# Antibody changes at a helical face of ComFB

The binder, an antibody Fv, covers a mostly helical surface of competence protein ComFB from an unclassified Oceanispirochaeta. Nonpolar side chains lie here among acidic, basic and polar ones, with a loop at the edge. All structures and outcomes below are computed predictions, untested by experiment.

Target sequence, possibly one domain of the protein: MTFIENYNLDEIKNEVKDVAYNELEKQLSSISDDDICKCTDCVQDMACYTLNQIKPRYTVSLLGSLFTKAETEVLIKDIETVVSMAIEKISQNPLHSKS

Starting design: VH: QVQLTESGPGLVAPSQSLSITCTVSGFSGNFDGSHWVRQPPGKGLEWLVVIFPAGSERYNSALKSRLSISKDNSKSQVFLKMNSLQTDDTAMYYCARFLSMDYWGQGTTLTVSS VL: DIELTQSPATLSVTPGDSVSLSCRASQSVGDDLHWYQQKSHESPRLLIKYAEERMSGIPSRFSGSGSGTDFTLSINSVETEDFGMYFCQQDGGLSFTFGGGTKLEIK

Co-folded model of the target and the binder:
């Protein structure tokens, strides 16, 4: 058994990931397919850009968030901002394969 | 040709509120996000706020409690409101295109006189 | 918020001189650093985006360099039309802050 298996390290989750993906989906759905590229490569680049700009929040606990209500509102607003910037920056300079 | 035009009250008394409008013309549907930037006389540029194409908003943290931004896509207009004006809010107020600020309006002067 | 520090505050030069303007960020902004020119009584004009990309219509004597925290705008052989204010601006964080500016003036 590996060290990871012995201590169930796969249970460590980045809590901001689902919030970021939900926000990315929400904003992309509000933009016409004619206005931006929504291919797998572009959406993956937007997601990566977003996650690399947000401070990760790793946890294994079911005890809930350490954030206050005010801190949670700030995090959600930050994620909204970063997702908006990711969409615009990636759309202006697509990095997807040309295959 | 994309053009941005600011309009505002010009002169306002202290403690009152500012409301200024940016009207965008010559744009064919992809320009619906804007920055507001101000410049006090003889001083540098101060970024105030942005509204993104998807509608999210981001504020200069030092001024956040006094600012709000909104837009009306049907009129190609972006609105800035600023409360509790003081004399040091006297400045030229510009709107500029999102994201790279490659298009700027000519600015509108706000004087807050005491 | 990411602070941008521009130096020097003032450059006094003779037309034909070559100059460099510095912009330093309090933390890395990658290449998300942009340069603006503002002449007296005019709106700012975007010169260079993403540290090095000169905008269409900007003379080749203007060039940008740098990444991360240290950025430079260079003007080879300053012309009389180049005098004015120069600002850097970042959008590599959660805000769109400007530097304090460098004034380029005739000696």
């Amino acid at each position: 058994m590996t060290f990871i298996e012995n201590y169930n390290l796969d249970e460590i989750k980045n809590e901001v990931k689902d919030v970021a993906y939900n926000e990315l989906e929400k904003q992309l759905s509000s933009i016409s397919d004619d206005d931006i590229c929504k291919c797998t490569d572009c959406v993956q680049d937007m997601a990566c850009y977003t996650l690399n700009q947000i401070k990760p929040r790793y946890t294994v606990s079911l005890l809930g968030s350490l954030f206050t209500k005010a801190e949670t509102e700030v995090l959600i607003k930050d994620i909204e901002t970063v997702v908006s910037m990711a969409i615009e920056k990636i759309s202006q300079n697509p990095l997807h394969s040309k295959s | 040709q994309v053009q941005l035009t600011e309009s505002g009250p010009g002169l306002v008394a202290p403690s009152q509120s500012l409301s200024i409008t940016c009207t965008v013309s010559g744009f064919s549907g992809n320009f619906d996000g804007s920055h507001w930037v101000r410049q006090p006389p003889g001083k540098g540029l101060e970024w105030l706020v942005v509204i993104f194409p998807a509608g999210s908003e981001r504020y200069n943290s030092a001024l956040k409690s006094r600012l709000s931004i909104s837009k009306d896509n049907s009129k190609s207009q972006v609105f800035l409101k600023m409360n509790s004006l003081q004399t040091d809010d006297t400045a030229m107020y510009y709107c500029a295109r999102f994201l790279s600020m490659d298009y700027w309006g000519q600015g509108t002067t706000l004087t807050v006189s005491s | 918020d990411i602070e941008l520090t521009q130096s020097p505050a003032t450059l006094s030069v003779t037309p034909g001189d070559s100059v460099s303007l510095s912009c330093r960020a309090s933390q890395s902004v990658g290449d998300d650093l942009h340069w603006y020119q503002q002449k007296s009584h005019e709106s700012p004009r975007l010169l260079i985006k993403y540290a090095e990309e000169r905008m269409s219509g900007i003379p080749s004597r203007f060039s940008g360099s740098g990444s991360g925290t240290d950025f430079t705008l260079s003007i080879n052989s300053v012309e009389t039309e180049d005098f004015g204010m120069y600002f850097c601006q970042q959008d590599g964080g959660l805000s769109f802050t400007f530097g304090g500016g460098t004034k380029l003036e005739i000696k």

H: and L: mark the binder's heavy and light chains, and unprefixed residues are the target's. Numbering is sequential along each chain. Each trial is made from, and compared with, the best design so far, called the working design.

## Trial 1: H:A54E/H:L99F/L:D91E

H:A54 in CDR-H2 touches Q27, H:L99 in CDR-H3 lies against E88 and K89, and L:D91 in CDR-L3 holds K89 by a salt bridge and a backbone hydrogen bond. The sequence containing these changes is predicted to bind more loosely and is dropped. No reliable placement emerges. All three side chains grow, so crowding is one possible cause.

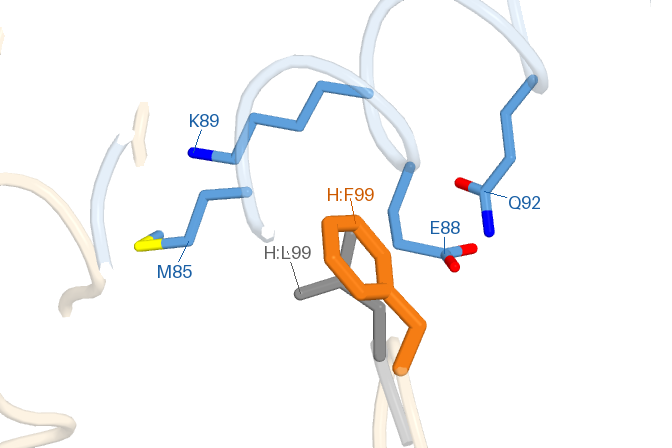
H:L99F overlaid on the earlier pose near M85, E88, K89 and Q92, with the old side chain gray, the new one orange and target residues blue. In every panel, a dashed line is a polar contact in that particular model; only those that persist from model to model count as bonds in the text.

## Trial 2: H:F98L/L:G93T

H:F98 in CDR-H3 rests against E88, and L:G93 in CDR-L3 grazes M85. Predicted binding verdict: steady, and the starting design stays. Leucine keeps the E88 contact and threonine remains marginal, suggesting that H:98 does not need a ring.

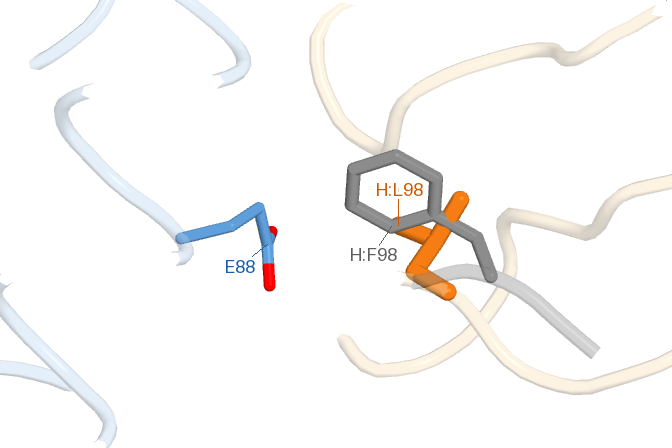
H:F98L beside E88.

## Trial 3: H:S56I/H:E57T/H:R58N

In CDR-H2, H:S56 hydrogen-bonds to S84, H:E57 brushes K77 and T81, and H:R58 touches T81 and forms a salt bridge with D78. With these changes in place, the binder is predicted to outbind the working design by far, and replaces it.

H:I56 lies against E80, H:T57 makes a backbone hydrogen bond to K77, and H:N58 keeps T81. H:G33 gains a backbone hydrogen bond to E88, while H:F98 leaves that residue. A better seating of the heavy chain may outweigh the lost salt bridge, though no single change can be credited.

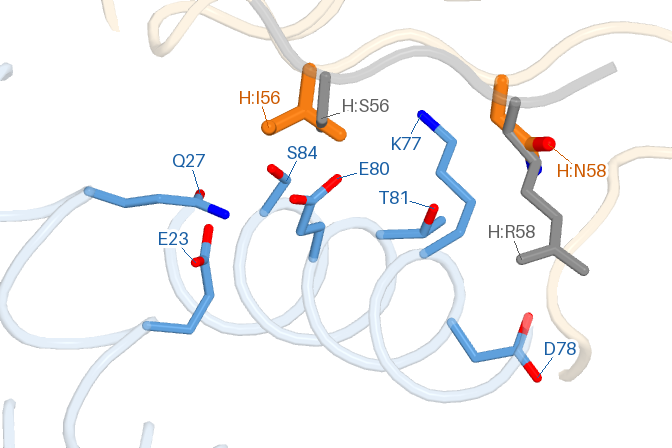
H:S56I and H:R58N among target residues including K77, D78, E80, T81 and S84.

## Trial 4: H:A54V/H:F98G

H:A54 touches Q27, and H:F98 now leans on Q92. Due to this pair, the modelled interaction is reinforced, and both changes are kept. Valine reaches I31 as well as Q27, while glycine only skims E88. The added nonpolar contact may help, as may removing a bulky ring.

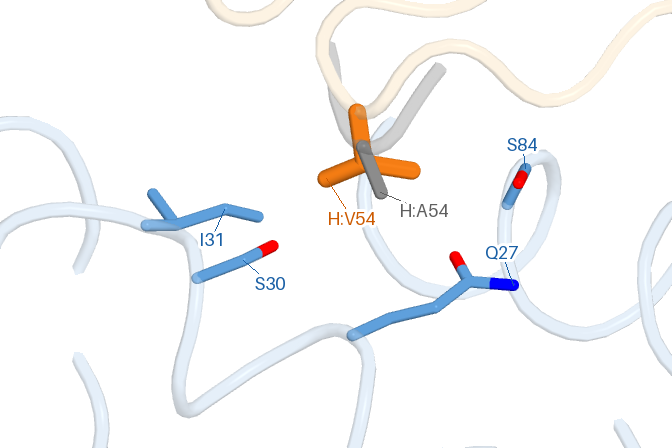
H:A54V with Q27, S30, I31 and S84.

## Trial 5: H:G33Y/H:F52Y

H:G33 in CDR-H1 has its backbone bond to E88, and H:F52 in CDR-H2 covers S84 and M85. If both become tyrosine, predicted binding is far poorer, so neither is kept. The model finds no dependable pose. A ring replacing glycine may not fit, or the hydroxyl added at H:52 may be buried without a partner.

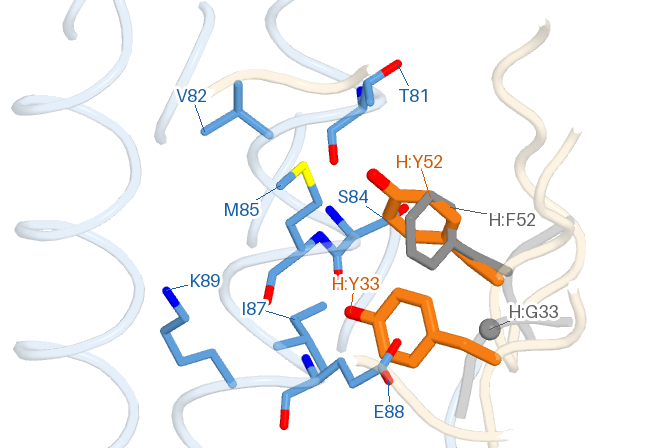
H:F52Y and H:G33Y overlaid on the earlier pose near S84, M85 and E88.

## Trial 6: H:T57I/L:G92N

H:T57 makes the backbone bond to K77, and L:G92 in CDR-L3 just reaches Q53. The sequence containing this pair is predicted to bind much more loosely and is set aside. Its placement is too uncertain for contacts to explain the loss. Isoleucine could in principle keep a backbone bond, but either change might reshape its loop.

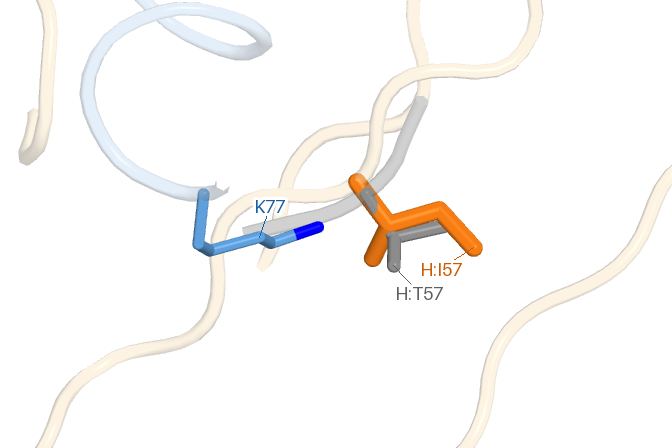
H:T57I overlaid on the earlier pose beside K77.

## Trial 7: H:N58S/H:L99H

H:N58 touches T81. H:L99 nestles against M85, E88 and K89, with a backbone hydrogen bond to E88. Predicted binding verdict: greatly worsened, and the pair is discarded. No trustworthy pose results. Polar histidine may fit poorly against methionine and the carbon stems of the charged residues, and serine may also cover less of T81.

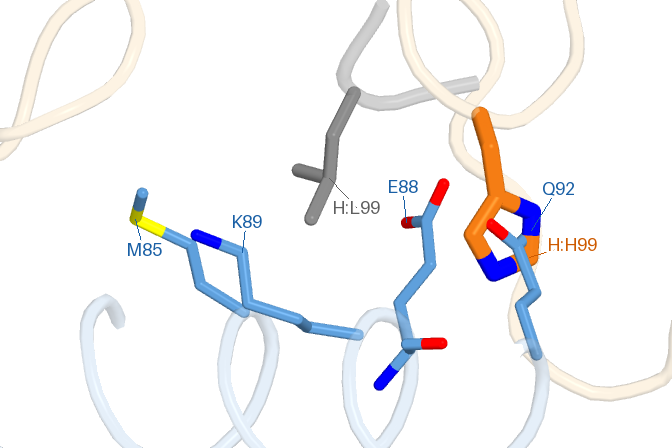
H:L99H overlaid on the earlier pose near M85, E88, K89 and Q92.

## Trial 8: H:F31N/L:L94I

H:F31 in CDR-H1 meets I36 in the target's loop, and L:L94 in CDR-L3 touches D78 and V82. With this pair in place, the binder is predicted to match the working design, which stays. Asparagine contacts I87 and hydrogen-bonds to S91, isoleucine trades V82 for T81, and H:D32 settles against E88. The exchanges seem to balance.

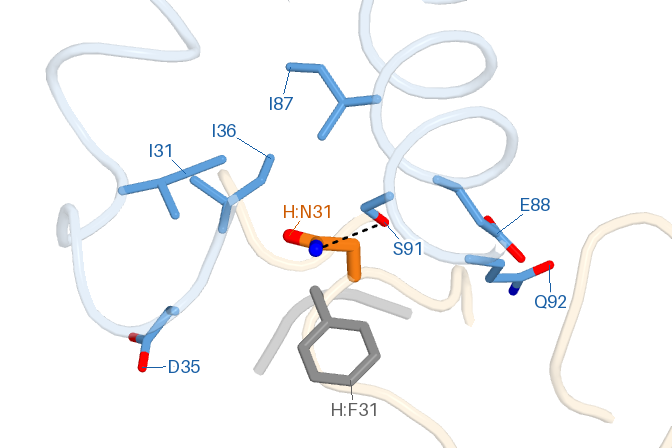
H:F31N amid target residues including I36, I87 and S91.

## Trial 9: H:G33S/L:L94V

H:G33 has only its backbone bond to E88, and L:L94 touches D78 and V82. Due to these changes, the predicted interaction is reinforced, and both are carried forward.

Serine keeps the backbone bond and adds a side-chain hydrogen bond to E88. Valine meets D78 and T81, and H:F52 also reaches T81. A small hydroxyl donor suits a carboxylate and may explain the gain, though valine's share cannot be separated.

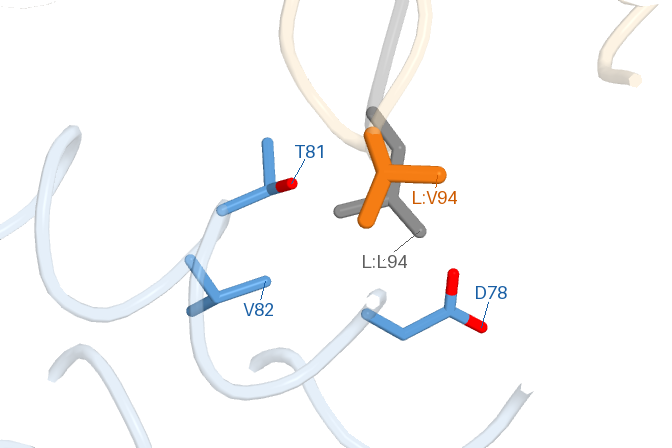
L:L94V with D78, T81 and V82.

## Trial 10: L:Y50K/L:D91N

L:Y50 in CDR-L2 lies along K89, and L:D91 now rests against M85. If these changes are made, binding is expected to be comparable, and the working design stands. Lysine puts a like charge near K89, and asparagine hardly reaches M85. The contacts do not explain why this costs so little.

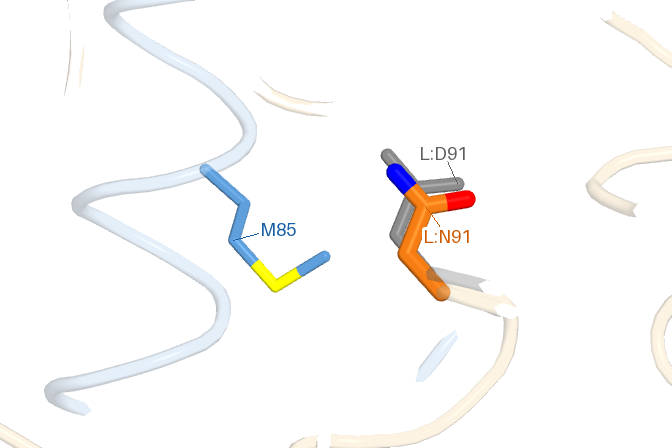
L:D91N beside M85.

## Trial 11: H:S33N/L:D91S/L:G92N

H:S33 bonds to E88 through backbone and side chain, L:D91 touches M85, and L:G92 grazes Q53. The sequence containing these changes is predicted to bind more loosely and is not kept.

H:N33 still lies against E88 but retains only the backbone bond, L:S91 skims Y49 and M85, and L:V94 loses D78. These losses apparently outweigh the gains: L:N92 hydrogen-bonds to Q53, L:D31 pairs with K89, and H:F52 and H:P53 reach E88.

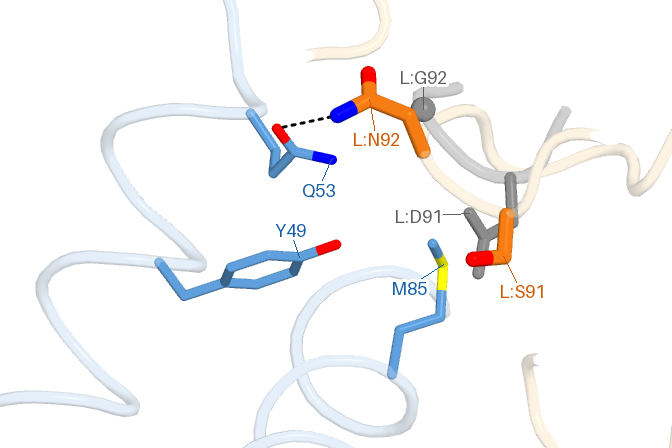
L:G92N and L:D91S with Y49, Q53 and M85.

## Trial 12: H:D32Y/H:F52L/L:G92E

H:D32 in CDR-H1 hydrogen-bonds to Q92 but sits near the like charge of E88. H:F52 covers T81, S84 and M85, and L:G92 grazes Q53. Predicted binding verdict: much worsened, and the changes are dropped.

Tyrosine leans on Q92, leucine keeps the ring's partners, and glutamate hydrogen-bonds to Q53. However, H:V54 loses I31 and H:T57 loses its bond to K77, suggesting that CDR-H2 sits less well.

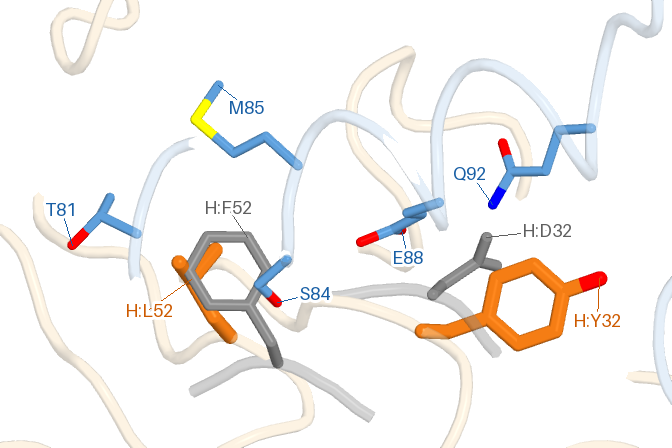
H:F52L and H:D32Y with T81, S84, M85, E88 and Q92.

## Trial 13: H:D32L/L:D91M

H:D32 still bonds to Q92 near the acidic E88, and L:D91 touches M85. With this pair in place, the binder is predicted to outbind the working design and takes its place.

Leucine lies against E88 and Q92, and methionine against M85. In CDR-L1, L:D31 gains a salt bridge with K89 and L:D32 a hydrogen bond to Y49. Less charge repulsion and more nonpolar contact plausibly contribute.

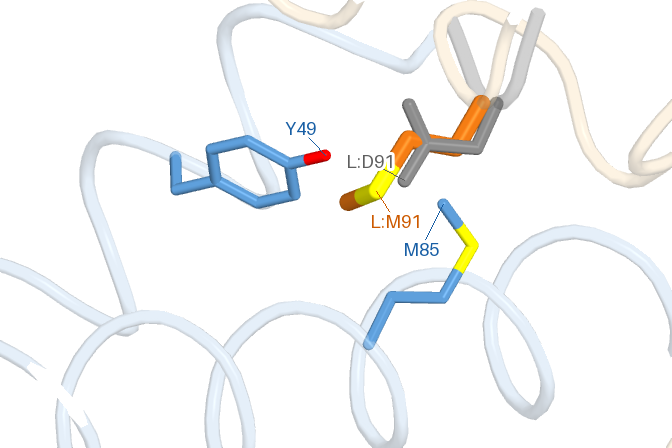
L:D91M with Y49 and M85.

## Trial 14: H:F52M/H:L99Y/L:D32Y

H:F52 covers T81, S84 and M85, and H:L99 spans M85, E88 and K89. L:D32 touches and hydrogen-bonds to Y49 and forms a salt bridge with K89. Due to these changes, the modelled interaction is severely undermined, and none is kept.

Methionine keeps the ring's partners, H:Y99 bonds to Y49, and L:Y32 bonds to Q53. Yet both tyrosines lose K89, as does L:D31, and heavy-chain contacts with Q27 and D35 give way to others at I87 and E88. Losing the salt bridges to K89 is a likely cost.

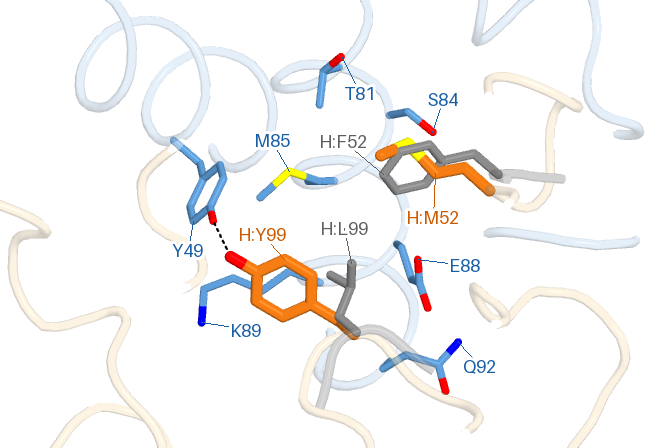
H:L99Y and H:F52M among target residues including Y49, M85, E88 and K89.

## Trial 15: H:S28V/H:I56T/L:M91D

H:S28 in CDR-H1 has no steady target contact, H:I56 lies against E80, and L:M91 against M85. If these changes are made, predicted binding is comparable, so the working design stays.

Valine makes no steady contact either. Threonine keeps E80 and hydrogen-bonds to S84, and aspartate takes K89 by a salt bridge and a backbone bond. These gains seem to offset the loss of K89 by L:D31 and L:Y50, and of L:D32's bond to Y49.

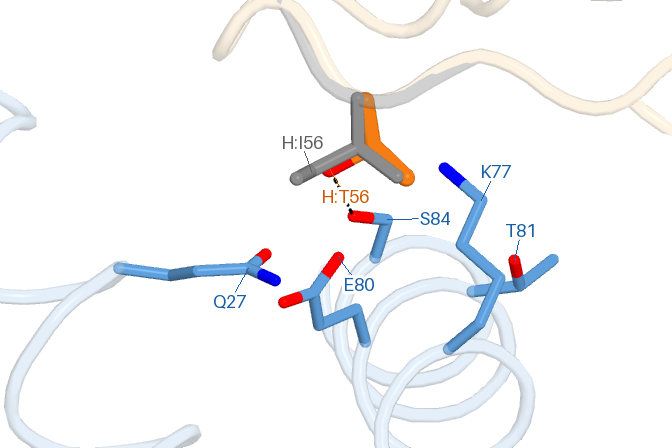
H:I56T with Q27, K77, E80, T81 and S84.

## The resulting design

The best design comes from trial 13 and carries H:D32L/H:G33S/H:A54V/H:S56I/H:E57T/H:R58N/H:F98G/L:D91M/L:L94V. It is predicted to bind far better than the start, with a confidently modelled interface.

Final sequence: VH: QVQLTESGPGLVAPSQSLSITCTVSGFSGNFLSSHWVRQPPGKGLEWLVVIFPVGITNYNSALKSRLSISKDNSKSQVFLKMNSLQTDDTAMYYCARGLSMDYWGQGTTLTVSS VL: DIELTQSPATLSVTPGDSVSLSCRASQSVGDDLHWYQQKSHESPRLLIKYAEERMSGIPSRFSGSGSGTDFTLSINSVETEDFGMYFCQQMGGVSFTFGGGTKLEIK

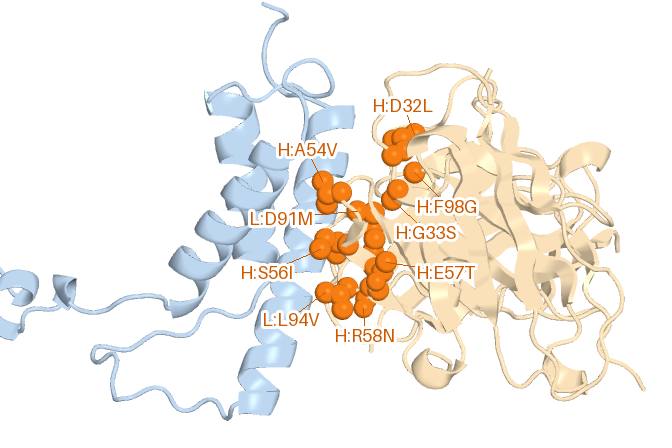
The whole final complex, with the target pale blue, the binder pale orange and side chains that differ from the start as orange spheres.

## What this target wants

The predictions favor nonpolar cover along the helix bearing T81, M85 and E88, supplied by H:F52, H:L99, L:V94 and L:F96. Around E88 they favor a small hydrogen-bond donor at H:33 and leucine rather than an acid at H:32. At K89 they favor light-chain acids, such as L:D31 and L:D32.

In CDR-H2, the favored arrangement has valine at H:54 reaching I31, isoleucine or threonine at H:56, threonine at H:57 with a backbone bond to K77, and asparagine at H:58 against T81. H:31 and L:91 appear to accept either polar or nonpolar residues, and H:98 needs no large side chain.

The predictions argue against replacing H:F52, H:L99 or L:G92, enlarging H:33 beyond serine, or giving up the salt bridges to K89. Each of these was tried only alongside other changes, so they are cautions rather than isolated effects.